The starting design was a 78-residue minibinder that lay with its second and third helices against a largely helical face of its target, a DUF1798 family protein from Bacillaceae. All structures and binding outcomes described here were predicted by computation, and none was measured.

Target sequence: MAIQIVQLKRQINELRALNEEAYHNFHKYRLGEDEADFYEDVKPFADCVREKLEETVSHILRFLERAKPAYVHPQQIDQLAENFEMVSVTCFQKDTKKKRFNEQYKSIEYTLSMVLQAIEEENKQE

Starting binder sequence: MDFRIPRRVTQEIAVGDFGPNSRPIAYFANRALALIEEAERAGSDAERADIETRFARVFRVAIKNVLQDLGLDDDPDN

The predicted pose of the binder on its target:
């Protein structure tokens, strides 16, 4: 139990770090003269995000079924996964709209932080 | 789920010409096609249902990227 919660918190923080990397890529490629190489830059990052995301989403959903926090629901986790899949690729594209990207980035961070908060509150009740 | 039509649509997206966005769009389409193959090999109804959920998500992402490339997405939350 305690080891599984520590693992889940680590997985969520790894996703937060990947979201920050996506934010870095967005500003790097949007403002610069360089183009990302699909096979050297885009695909490895997108594959990494997908693998971590798939693993972590299933663990988050199991946690939510057990803890049932009032402010985080499974539909938000589905939206998180969809947004993360998109930004993992679009963060390399020069034509990605800044407002759309920033909204997705903030939504991903918000949902991940709310899950972390729910985990911390569950731990304090024990 | 019957994958006959979804497979055909996804195959068309995977080979479509979207200029600089062709490879990013094909990335999602090819992932969706791989999920169809996984679902067809699933060993249980529960495994198949999980794979179908992931397919639906990736398929939505592929479609959204095509719409964005074509300028047909006025609101990213559509």

On helix 2 of the binder, Arg23, Pro24, Tyr27 and Phe28 covered a patch built around target Phe38 and Val89, flanked by polar contacts from binder Asn21 and Arg31. Helix 3 presented Arg54, Arg57, Arg60 and Lys64 to the acidic target residues Glu54, Asp78 and Glu82, and set Val61 against target Glu82 and Met86. Farther along the binder, Gln68 and the loop residue Asp73 met target Arg100. Each mutant was compared with the baseline, meaning the best design up to that point.

The first mutant changed Asp69 to Thr in helix 3, where the aspartate had no lasting contact with the target. This mutation was expected to raise affinity. Thr69 made no stable contact either, although binder Tyr27 gained a hydrogen bond to the backbone of target Ala46. Removing a negative charge near target Asp95 may have eased repulsion, but the direct contacts did not establish a cause. Thr69 was carried forward in the baseline.

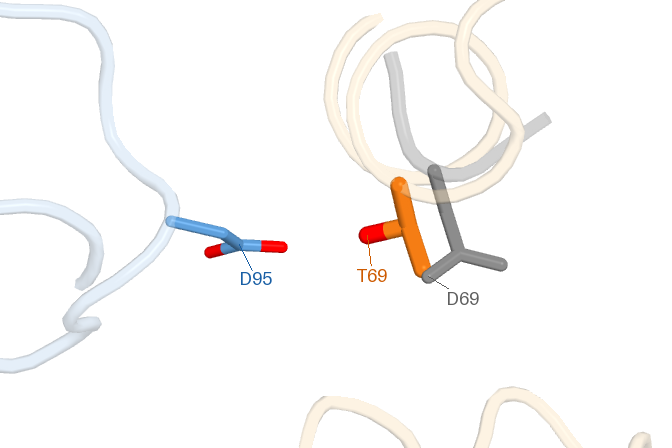
Binder Asp69 to Thr near target Asp95, with the old side chain in gray, the new one in orange and the target residue in blue. Here and below, any dashes link polar atoms that lie close in one sampled model; some don't hold up in repeat predictions, and the text doesn't count them.

Asn78 to Lys altered the binder's C-terminal residue, which grazed target Arg100. When placed in the baseline, it left predicted binding where it was. The lysine only brushed target Lys97, and a chain end so lightly engaged probably had little to gain or lose. The mutation was not kept.

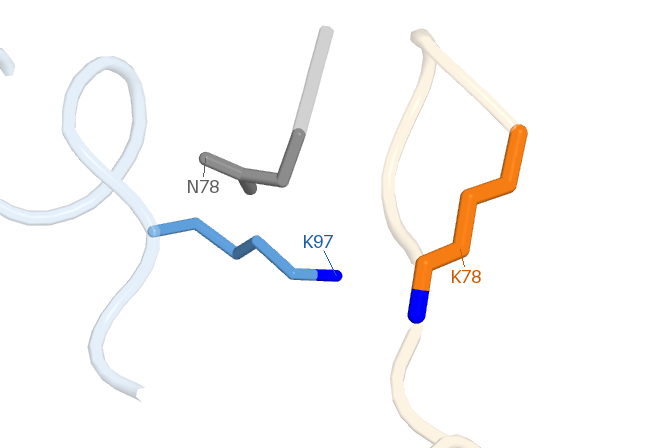
Binder Asn78 to Lys near target Lys97, with the old binder superimposed on the new pose.

Tyr27 to Thr replaced a helix 2 residue that lay against target Phe38, Lys43, Ala46 and Val89 and hydrogen-bonded to Asp47 and to the backbone of Ala46 and Asp47. Introducing it gave far looser predicted binding. The mutant could not be placed reliably on the target, so its contacts were unknown. Threonine retains a hydroxyl but is short and branched, and it probably could neither fill the space left by the ring nor reach the same polar partners. Tyr27 was retained.

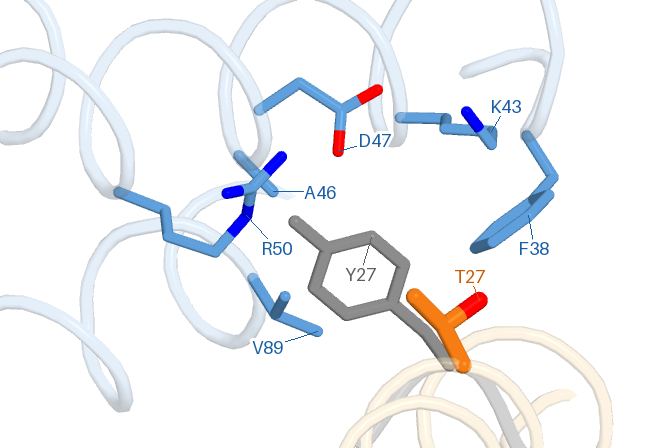
Binder Tyr27 to Thr, overlaid on the baseline pose, among target Phe38, Lys43, Ala46, Asp47, Arg50 and Val89.

In helix 3, Lys64 to Val changed a residue that formed a salt bridge with target Glu82 and rested against Met86. With this mutation, computed binding went down. Valine still touched Met86 but could not pair with Glu82. Binder Arg60 also lost its salt bridge to target Asp78, and binder Val61 its contact with Glu82. Lysine seemed suited to this site because its aliphatic stem could meet the methionine while its charged tip met the glutamate. The baseline kept Lys64.

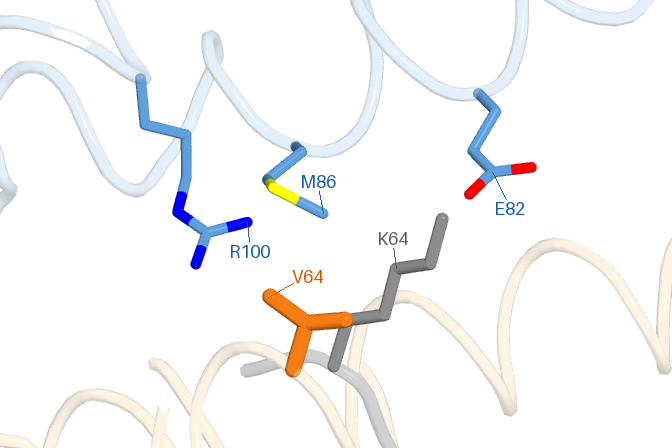
Binder Lys64 to Val with target Glu82, Met86 and Arg100.

Asp45 to Pro fell near the start of helix 3, at a position with no persistent target contact. It had a neutral influence on modelled binding. The proline likewise stayed clear of the target. Proline usually disrupts the middle of a helix but is often accepted in the first turn, which may explain the tolerance. The baseline was unchanged.

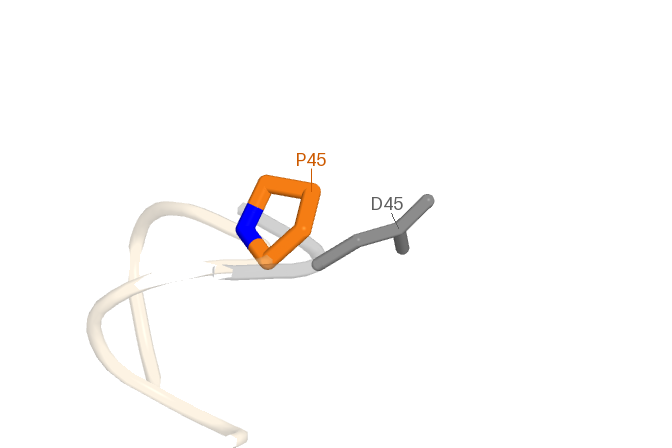
Binder Asp45 to Pro, with no target residue close enough to be drawn.

Ala62 to Phe enlarged a helix 3 side chain that did not consistently touch the target. The mutation was expected to leave affinity intact. The ring found no stable partner on the target, and elsewhere binder Arg31 lost its salt bridge to target Glu85. Added hydrophobic surface apparently offered nothing where the target did not cover it, and Ala62 remained.

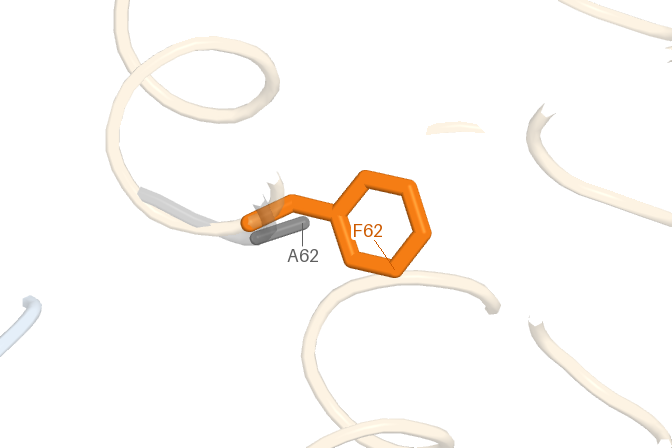
Binder Ala62 to Phe, with no target residue near enough to appear.

Tyr27 to Trp exchanged the phenol that sat among target Phe38, Lys43, Ala46 and Val89, and hydrogen-bonded to Ala46 and Asp47, for an indole. In the baseline, it left computed binding about where it was. Tryptophan lay against target Phe38, Ala46, Asp47 and Val89 without the tyrosine's hydrogen bonds. Binder Val61 gained contact with target Glu85 and binder Gln68 a hydrogen bond to target Thr96, while binder Arg31 lost its salt bridge to target Glu54. Set beside the threonine result, this suggested that a large ring mattered more than a hydroxyl. Tyr27 stayed in place.

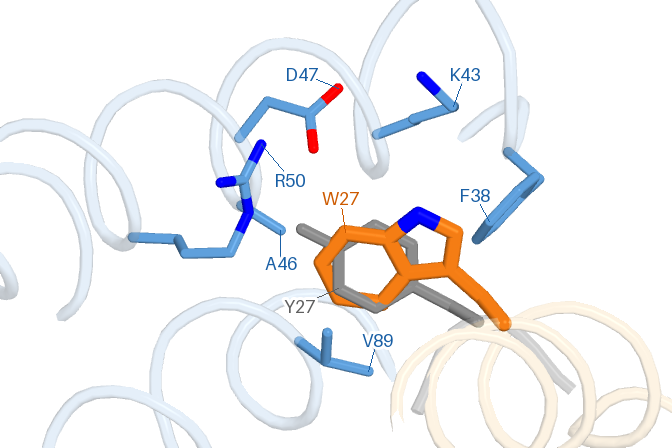
Binder Tyr27 to Trp among target Phe38, Lys43, Ala46, Asp47, Arg50 and Val89.

Asp75 to Glu lengthened an acidic residue of the binder's C-terminal loop that made glancing contact with target Arg100. Its introduction gave steady predicted binding. Glu75 leaned on Arg100 and formed a backbone hydrogen bond with target Lys97, but it also approached the negative charge of target Glu103. The attraction and repulsion may have cancelled, and the mutation was set aside.

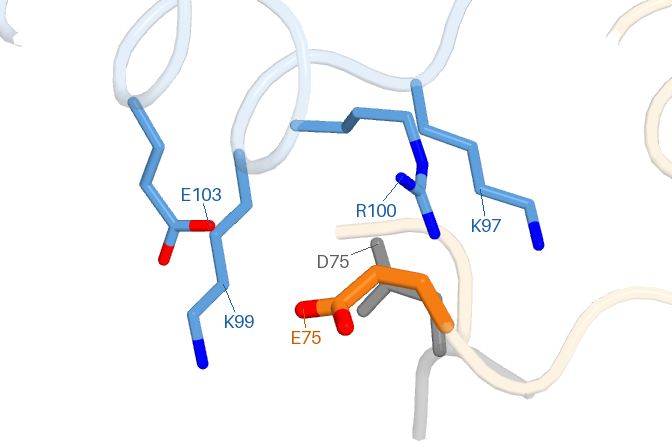
Binder Asp75 to Glu with target Lys97, Lys99, Arg100 and Glu103.

Tyr27 to Arg put a long, charged side chain where the tyrosine had contacted target Phe38, Lys43, Ala46, Asp47 and Val89. Predicted binding went down sharply, and no dependable bound arrangement emerged. Although arginine could in principle pair with Asp47, it would also bring positive charge into a partly nonpolar site near target Lys43 and Arg50. Together with the threonine and tryptophan mutants, this pointed to a need for an aromatic ring, which length alone could not supply. The baseline again kept Tyr27.

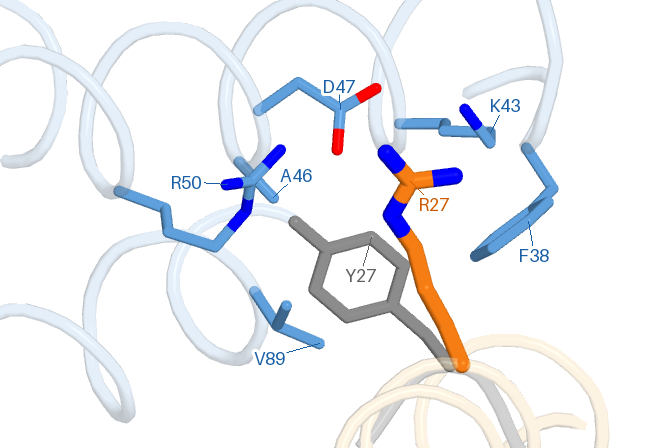
Binder Tyr27 to Arg, overlaid on the baseline pose, among target Phe38, Lys43, Ala46, Asp47, Arg50 and Val89.

Arg31 to Tyr changed a helix 2 residue that formed salt bridges with target Glu54 and Glu85 while lying against the similarly charged Arg50. This mutation within the binding region had a neutral influence on predicted binding. Tyrosine kept the contact with Arg50 and hydrogen-bonded to Glu54. Binder Val61 also reached target Glu85, and binder Asn65 gained a hydrogen bond to target Gln93. These contacts and the relief of repulsion plausibly offset the lost salt bridges. The mutation was not adopted.

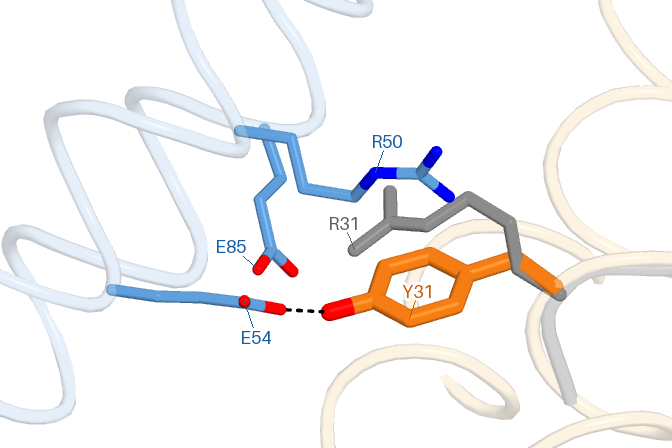
Binder Arg31 to Tyr with target Arg50, Glu54 and Glu85.

Val58 to Leu extended a helix 3 side chain that only just reached target Glu85. It was expected to raise affinity for the target. Leucine settled against Glu85, and new contacts joined binder Arg60, Gln68 and Asp75 to target Glu82, Thr96 and Lys97, respectively, although binder Arg31 lost its salt bridge to target Glu54. The longer side chain probably closed a gap over the aliphatic part of Glu85, and leucine's greater preference for helices may also have helped. Leu58 joined Thr69 in the baseline.

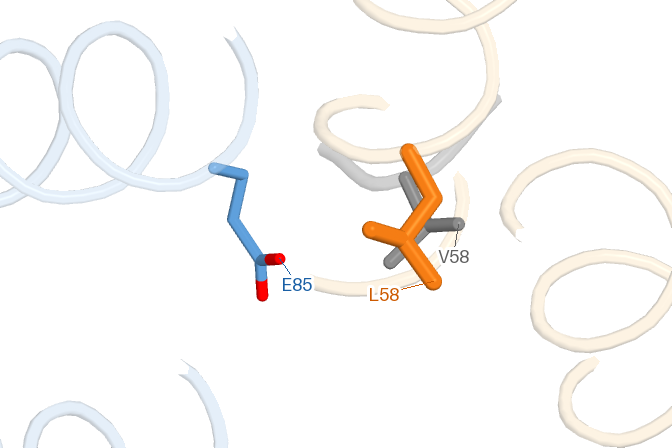
Binder Val58 to Leu beside target Glu85.

Arg23 to Lys altered the helix 2 residue that lay across target Phe38 and Tyr39. Placed in the baseline, it did not appreciably shift modelled binding. Lysine covered the same rings, while binder Asp75 lost contact with target Lys97. Either long, basic side chain appeared able to serve this aromatic surface, and Arg23 was retained.

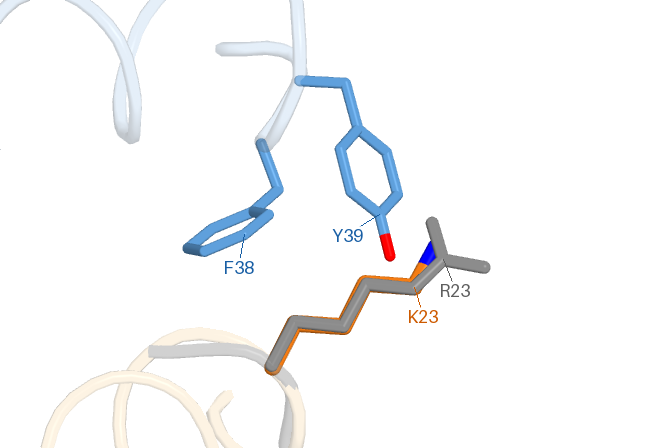
Binder Arg23 to Lys with target Phe38 and Tyr39.

Phe28 to Leu substituted an aliphatic side chain for a helix 2 ring that touched target Glu85 and Val89. Introducing it gave tighter predicted binding. Leu28 itself contacted only Val89, but relative to the baseline the neighboring Tyr27 gained packing against target Asp47 and Val89, and binder Arg54 regained its salt bridge to target Glu54. Binder Arg60, Asn65 and Asp75 lost packing against target Glu82, Met86 and Lys97, respectively. The smaller residue may have let helix 2 seat more comfortably, though the mixed changes left this uncertain. Leu28 was carried forward.

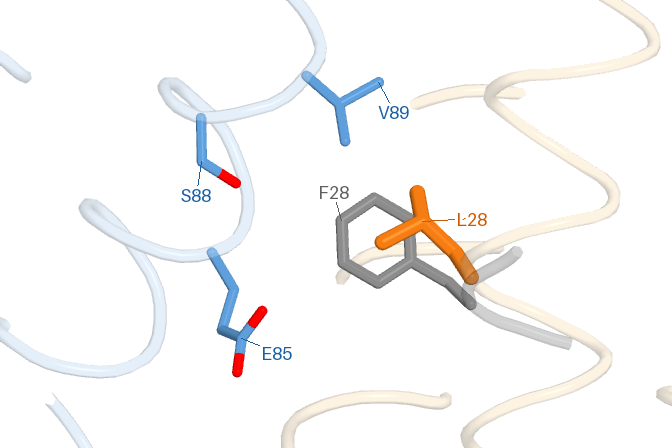
Binder Phe28 to Leu with target Glu85, Ser88 and Val89.

Thr69 to Tyr revisited a helix 3 position that now skimmed target Gln93 and Asp95. Computed binding stayed put. The tyrosine only grazed Asp95, while binder Gln68 gained hydrogen bonds to Gln93 and Asp95 and lay against the latter. Such polar contacts at the rim compete with water and may have added little. The baseline kept Thr69.

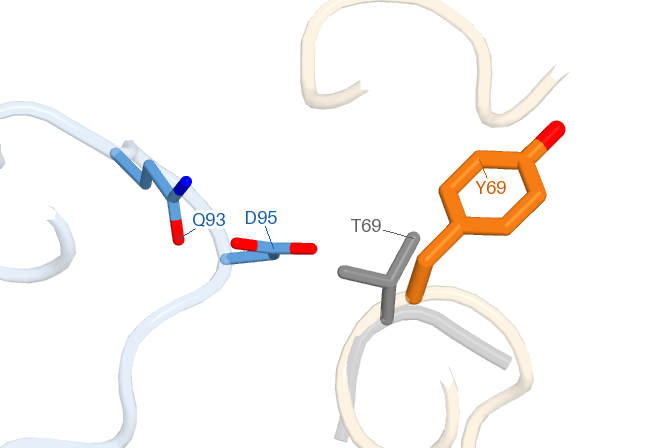
Binder Thr69 to Tyr near target Gln93 and Asp95.

Asp77 to Glu lengthened a binder loop residue that rested against target Lys99 and formed a salt bridge with it. The mutation neither favored nor disfavored predicted binding. Glutamate reproduced the aspartate's interactions, suggesting that the loop could accommodate either length of acidic side chain. Asp77 remained.

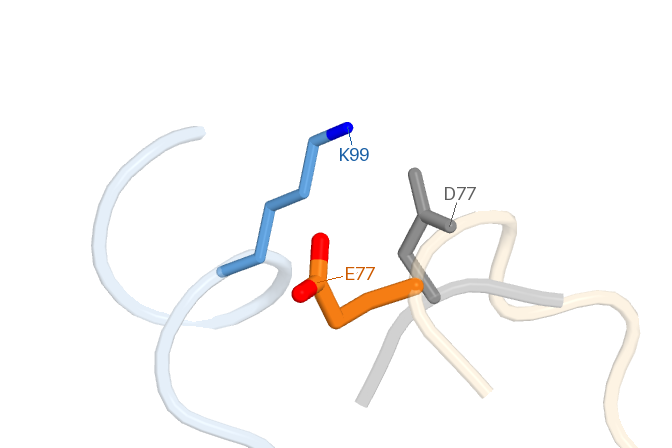
Binder Asp77 to Glu beside target Lys99.

Thr69 to Ser removed a methyl group from the binder residue that lightly touched target Gln93 and Asp95. It was expected to leave affinity intact. Serine made only slight contact with Asp95. Binder Gln68 gained hydrogen bonds to target Gln93 and Asp95, and binder Arg60 recovered its packing against target Glu82, while binder Asn65 lost its hydrogen bond to Gln93. The similar behavior of threonine, tyrosine and serine fitted the idea that the earlier gain came from removing the aspartate. The mutation was not kept.

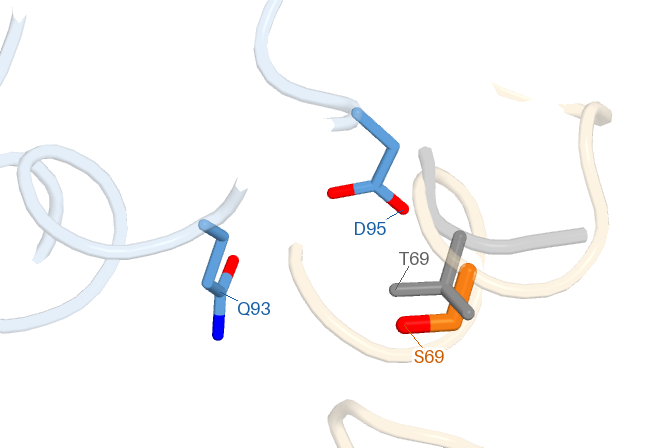
Binder Thr69 to Ser near target Gln93 and Asp95.

The best design overall combined Asp69 to Thr, Val58 to Leu and Phe28 to Leu. It was predicted to bind far better than the starting design, and its interface was modelled with confidence.

Final binder sequence: MDFRIPRRVTQEIAVGDFGPNSRPIAYLANRALALIEEAERAGSDAERADIETRFARLFRVAIKNVLQTLGLDDDPDN

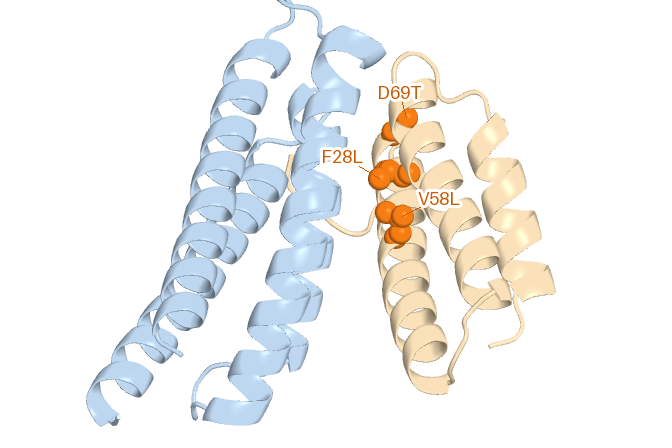
The whole final complex, with the target in pale blue, the binder in pale orange and the mutated side chains Leu28, Leu58 and Thr69 as orange spheres.

Taken together, the predictions favored a binder with a large aromatic residue at position 27, either tyrosine or tryptophan, seated among target Phe38, Ala46, Asp47 and Val89. Around it, they favored leucine over phenylalanine at position 28 and accepted arginine or lysine at 23 and arginine or tyrosine at 31. On helix 3, they favored leucine over valine at 58, beside target Glu85, and lysine over valine at 64, beside target Glu82 and Met86. An uncharged residue was preferred at 69, near target Asp95.

Complementary charges made up much of the remaining modelled interface, with binder Arg54, Arg57 and Arg60 facing target Glu54, Asp78 and Glu82, and binder Asp73, Asp75 and Asp77 facing target Lys99 and Arg100, although no mutant removed those charges. The predictions weighed most heavily against threonine or arginine at binder position 27, and also against giving up the salt-bridging lysine at 64 or leaving an aspartate at 69.